Our target is a glyoxalase/fosfomycin resistance/dioxygenase domain-containing protein from Gammaproteobacteria.

Here is its sequence: MSDWEAVPVLAALDLNELVDFYTNKLGFHCDNIVPNEYAIISRGEAEIHFWACNDQYIAEHTSCYIFVKEIQSVFQELQAQTEVSPLTETSWGMLEFHLIDPSGNLLKFGQPV

And here is the starting nanobody, numbered sequentially along the chain: QVQLVESGGALVQPGGSLRLSCAASGFTFSFSNMRWYRQAPGKEREWVAGITSYRGTRSYEDSVKGRFTISRDDARNTVYLQMNSLKPEDTAVYYCAKRDLEDDSLSAYYWGQGTQVTVSS

Predicted structure:
Amino acid sequence: MSDWEAVPVLAALDLNELVDFYTNKLGFHCDNIVPNEYAIISRGEAEIHFWACNDQYIAEHTSCYIFVKEIQSVFQELQAQTEVSPLTETSWGMLEFHLIDPSGNLLKFGQPV
Amino acid sequence: QVQLVESGGALVQPGGSLRLSCAASGFTFSFSNMRWYRQAPGKEREWVAGITSYRGTRSYEDSVKGRFTISRDDARNTVYLQMNSLKPEDTAVYYCAKRDLEDDSLSAYYWGQGTQVTVSS
């Protein structure tokens, strides 16, 4: 069992708006927030951090990939809350879709076929 | 089909004001973050302002803060850029933009044709 875990740290152009979007639209929980500096959010085993960023370019070039077990259910849930890409099968054997959050981060979701 | 059509560009004197409009169609406007970019002759296209769909949070490039205001009207599928205290360095073609959600490449956008703003020196 590995004792290493990677945690994505995404850019937040407006930390309060971004945390609110993930909690109210994407079903995350806010585990900790330092106003105007940093936040930690989670859903199930997924943990994401946000840092306060003032650079639009950085936010639009930051992404993370979330492995999910029930992607069709996740897709149905999230498409009712925000704009999402179509759920598609990749040539390397994943079902995937993605969304773009209010700061411009690309959030990808995948499940093995 | 996503369409973005900018209007309102004109020739103005320094210190003047303009209001740009961008009419949008072919997507769910109320779910989409919207942005304005500009491109001066011989320069790269640069971000000017953005407005989120979620809470309408507005953001600005430092050189336009306090002078430009972005806004949106979801009922009319339109985003606006109010430009006050215009300077010669604001001379550019102004584009509205939306992230291309069907391309998972970072920084893929739909663009309008642009509208020319010229601030006479």

Every structure and every verdict on binding comes from a prediction, and none from a measurement.

We begin with G56S, in CDR2, where the glycine only grazes the target's E17. This substitution is predicted to be deleterious. The mutant cannot be placed reliably on the target, so contacts offer no explanation, but the loop may need a backbone shape that glycine adopts more easily.

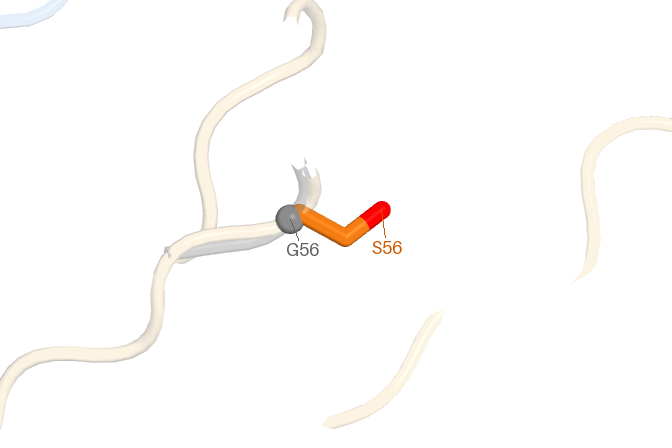
G56S has no target residue near enough to draw; these close-ups show the old side chain in gray, the new one in orange and target residues in blue. Only one of the repeated predictions is pictured each time, with dashes for its possible hydrogen bonds; the text counts only contacts that most of the models share.

Next comes L106R, in CDR3. This leucine rests against the target's H61 and the target's own L106. The prediction is that arginine is deleterious, and the binding arrangement becomes uncertain. A charged group probably makes a poor partner for this largely nonpolar patch.

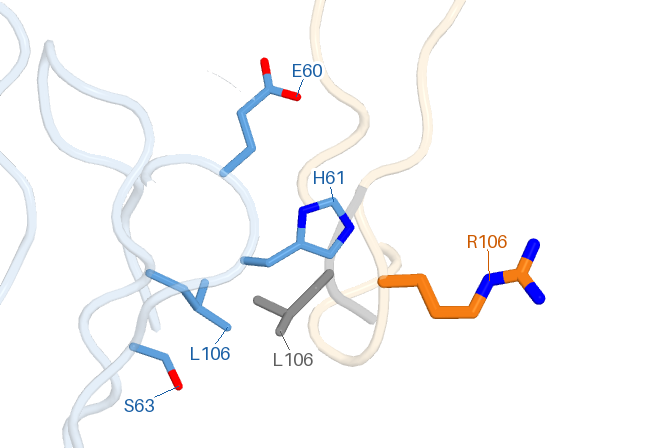
L106R is shown with target residues E60, H61, S63 and L106.

With T52R we return to CDR2, where the threonine hydrogen-bonds to the target's E17 and sits against both E17 and P102. The substitution is predicted to be strongly deleterious, and no dependable complex emerges. You might expect arginine to welcome a nearby glutamate, but it is likely too long to reproduce the threonine's close fit.

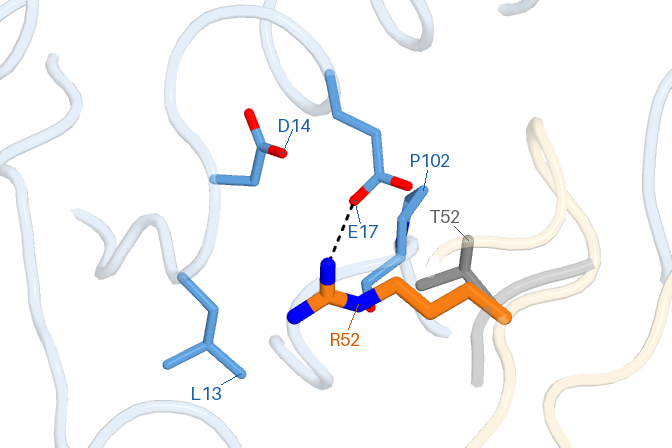
T52R is shown with target residues L13, D14, E17 and P102.

Now take L101T. This CDR3 leucine touches the target's E83, V84, S85 and I100, while its backbone hydrogen-bonds to H98. Threonine here is predicted to be strongly deleterious. Without a trustworthy structure, we can only infer that a shorter, more polar side chain covers this surface poorly.

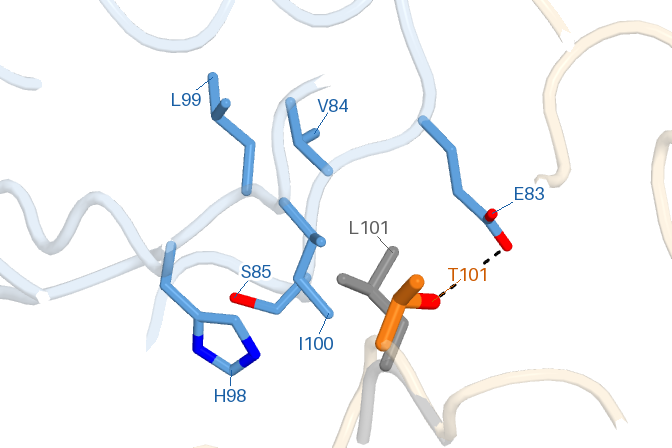
L101T appears among target residues E83, V84, S85, H98 and I100.

In the same loop, R99N replaces an arginine that lies against the target's I100 and hydrogen-bonds to the backbone of G104. The predicted effect is strongly deleterious, and the mutant's position on the target is unresolved. Asparagine can donate hydrogen bonds too, but presumably lacks the reach.

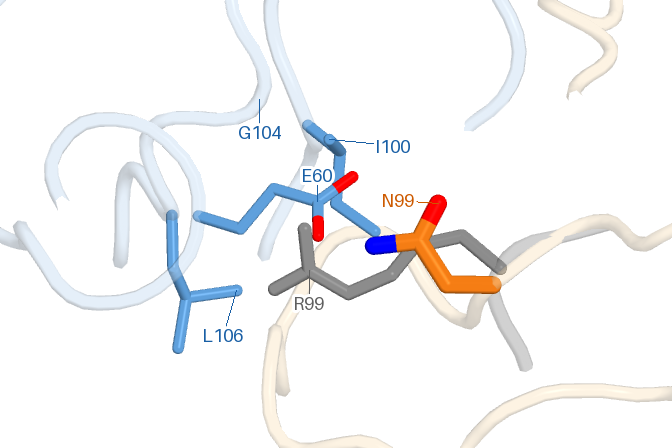
R99N, laid onto the earlier design's pose, is shown with target residues E60, I100, G104 and L106.

Over in CDR1, R35Y replaces an arginine that forms a salt bridge with the target's E60. This substitution is predicted to be beneficial. The tyrosine only brushes the target's Q56 and E60, which hardly explains the gain. Elsewhere, though, the binder's N33 settles against the target's P102, and the binder's D104 eases away from the like-charged E96 of the target, so a small shift in fit may be responsible. R35Y joins the best design so far.

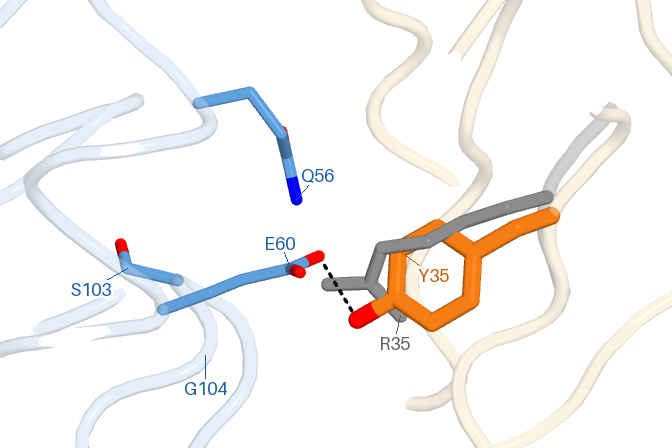
R35Y is shown with target residues Q56, E60, S103 and G104.

On that background comes S107G, in CDR3. The serine hydrogen-bonds to the target's H61 in the starting design, but by now only skims it. Glycine is predicted to be beneficial, and we carry it forward. It makes just glancing contact with the target's E60 and H61, and the binder's D104 is again near the target's E96. These contacts don't account for the gain; perhaps the loop profits from a freer backbone.

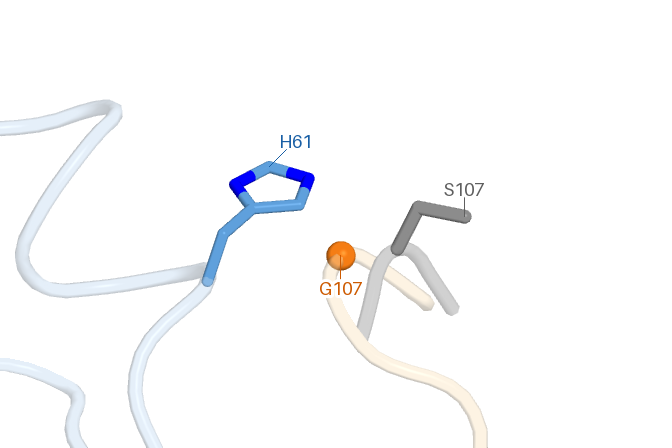
S107G appears beside target residue H61.

R99Y revisits the CDR3 arginine that reaches across the target's I100 to the backbone of G104. Tyrosine is predicted to be strongly deleterious, with no reliable bound structure. Taken with asparagine, this suggests that neither polarity nor bulk can stand in for a long, flexible chain with a positive tip.

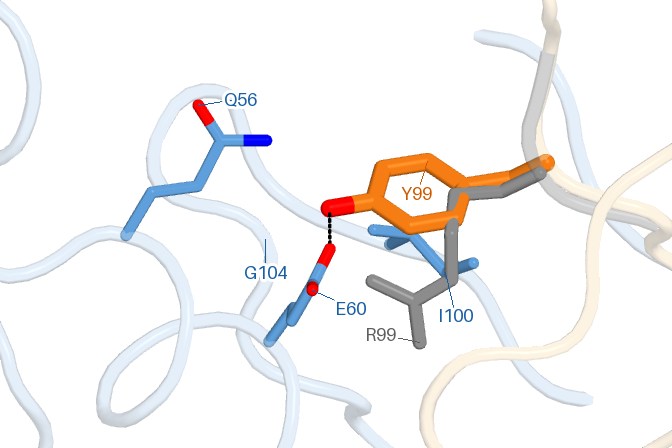
R99Y is shown with target residues Q56, E60, I100 and G104.

What about L101Y? In the best design so far, this leucine touches the target's E83, V84, S85, L99 and I100. The substitution is predicted to be deleterious. Tyrosine loses S85 but keeps the other contacts and the backbone bond to the target's H98, and it adds a hydrogen bond to the backbone of I100. As with threonine, leucine's shape and nonpolar character seem the better match, even against an extra bond.

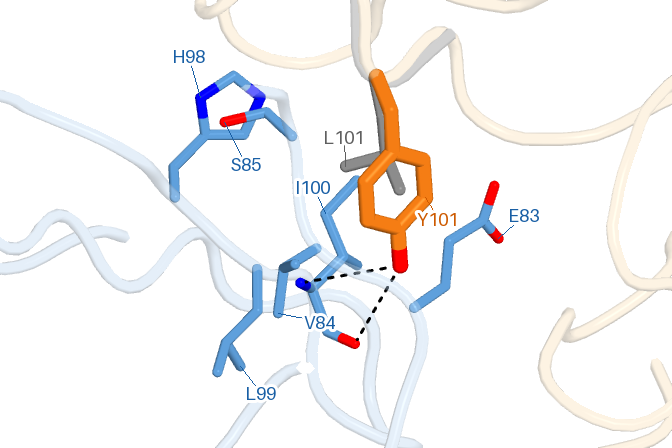
L101Y appears among target residues E83, V84, S85, H98, L99 and I100.

F31L changes a CDR1 phenylalanine that lies along the target's Q81, T82 and E83. It is predicted to be neutral. Leucine retains only the contact with E83, which suggests that the ring's wider footprint adds little. The best design so far keeps its phenylalanine.

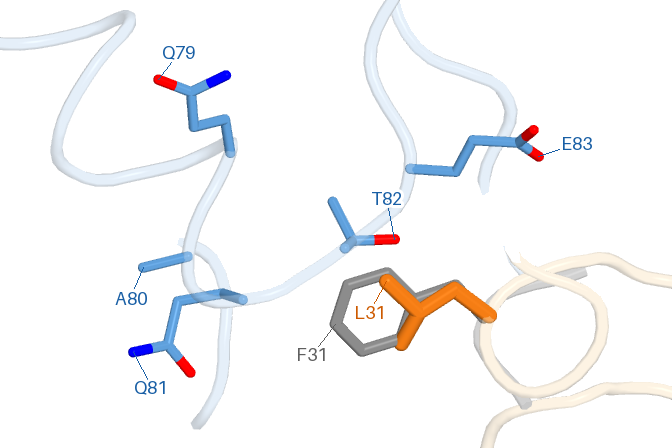
F31L is shown with target residues Q79 through E83.

Now consider E102S, at a CDR3 glutamate with no lasting contact with the target. Serine is predicted to be beneficial, so it stays. It finds no regular partner either, but the binder's R99 now leans on the target's E60. Removing a negative charge may help against this acidic surface, or may let the loop settle differently.

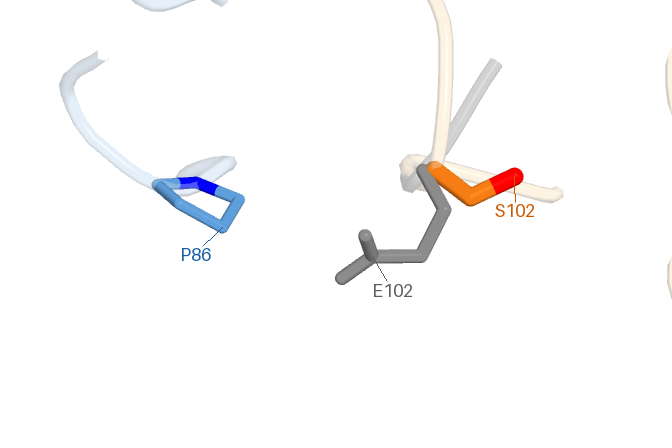
E102S appears near target residue P86.

S53G alters a CDR2 serine that also makes no consistent contact with the target. The predicted effect is beneficial, and this mutant becomes the best design so far. The glycine itself gains no partner, yet the binder's Y35 now touches and hydrogen-bonds to the target's E60, and the binder's N33 sits against the target's P102 once more. Plausibly, a smaller, more flexible residue lets others seat better.

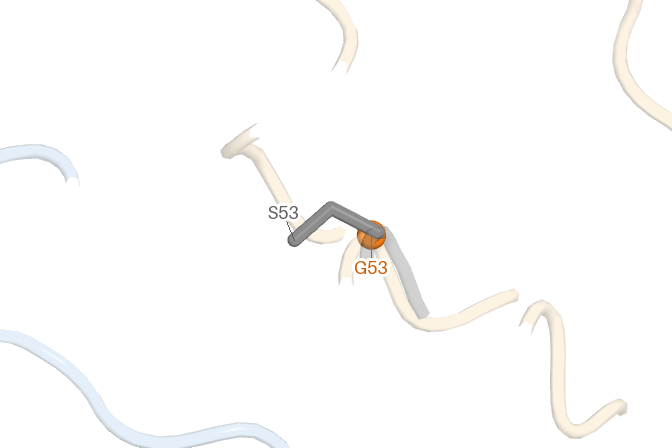
S53G is shown alone, with no target residue close enough to draw.

With L106F we come back to the CDR3 leucine resting on the target's H61 and L106. Phenylalanine is predicted to be deleterious. The ring keeps both partners and adds the target's S63, but the binder's Y35 and Y54 lose their packing against the target's E60 and P102, respectively. A larger residue may nudge the rest of the interface out of place, which could also apply to arginine here.

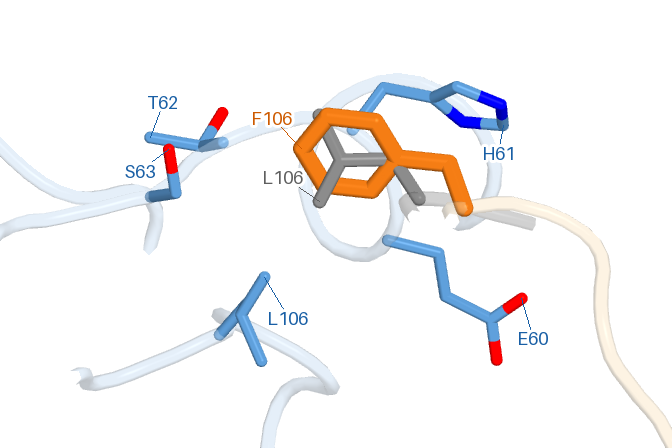
L106F is shown with target residues E60, H61, T62, S63 and L106.

T57I replaces a CDR2 threonine that touches the target's D14 and hydrogen-bonds to E17. This one is predicted to be deleterious. Isoleucine contacts both residues but has no hydroxyl to offer, and the likely cost is covering two carboxylates without a hydrogen bond in return.

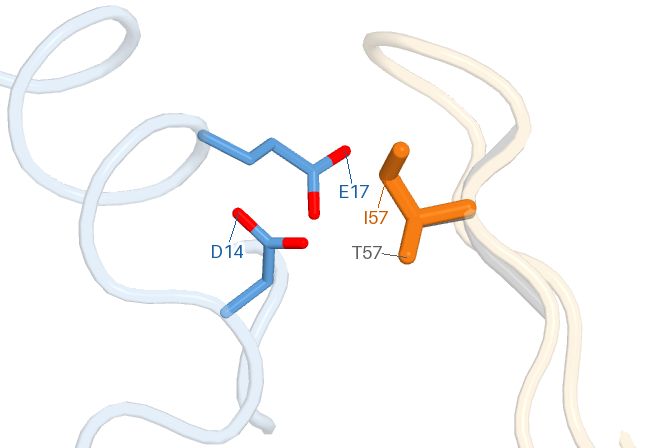
T57I appears with target residues D14 and E17.

T52I makes the same exchange at the threonine that bonds to the target's E17 and touches P102. It is predicted to be strongly deleterious. Isoleucine keeps P102 but loses E17, and the changes spread. The binder's N33 loses its bond to the target's D101 and its packing against P102, while the binder's Y35 loses its bond to the target's E60. New hydrogen bonds from the binder's W47, D103 and G107 apparently cannot compensate. Together with arginine, this points to a site suited to a small side chain with a hydroxyl.

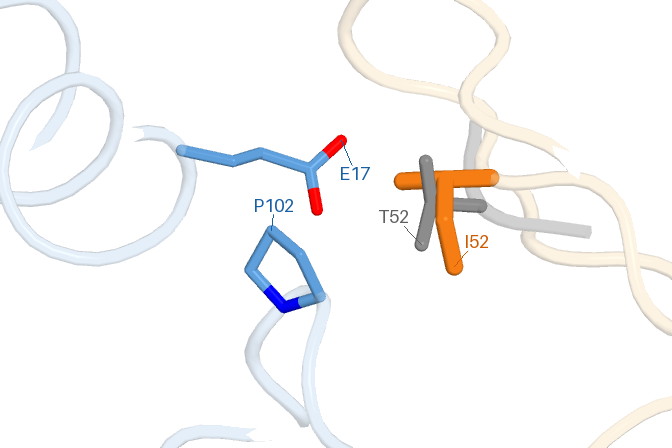
T52I appears with target residues E17 and P102.

Then there is N33R, in CDR1. The asparagine hydrogen-bonds to the target's backbone at D101 and P102 and nestles against that proline. Arginine is predicted to be strongly deleterious. It keeps the bond to P102 and gains one to the target's Q56, but gives up D101, and neither it nor the binder's Y54 now packs against the proline. It is probably too long for a spot that asparagine fits closely.

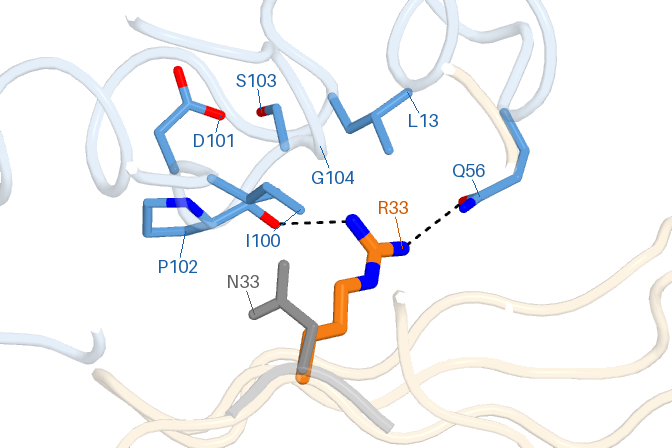
N33R is shown with target residues including Q56, D101 and P102.

That leaves R35Y/S53G/E102S/S107G as the best design overall. It has a confidently modelled interface, and together its substitutions are predicted to be strongly beneficial relative to the start.

Here is its sequence: QVQLVESGGALVQPGGSLRLSCAASGFTFSFSNMYWYRQAPGKEREWVAGITGYRGTRSYEDSVKGRFTISRDDARNTVYLQMNSLKPEDTAVYYCAKRDLSDDSLGAYYWGQGTQVTVSS

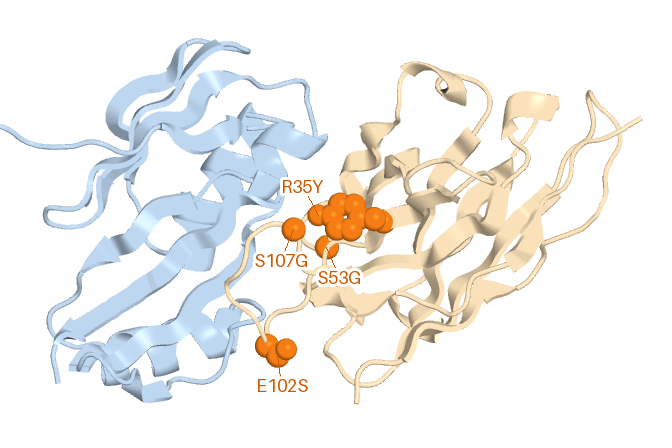
The whole final complex has the target in pale blue, the binder in pale orange and the side chains that differ from the start as orange spheres.

So what does this target want from a binder? The predictions depend most on four binder positions. They favor asparagine at 33 for the target's backbone at D101 and P102, threonine at 52 for its E17, arginine at 99 for its E60, I100 and G104, and leucine at 101 for the surface around its E83 and I100. In support, they favor a hydroxyl at binder position 57, leucine at 106, tyrosine at 35, glycine at 53, 56 and 107, and serine over glutamate at 102, while 31 accepts phenylalanine or leucine. What they disfavor is enlarging the closely fitted side chains, shortening those at 99 or 101, and putting nonpolar groups where hydroxyls meet the target's E17, even when the exchange brings new contacts.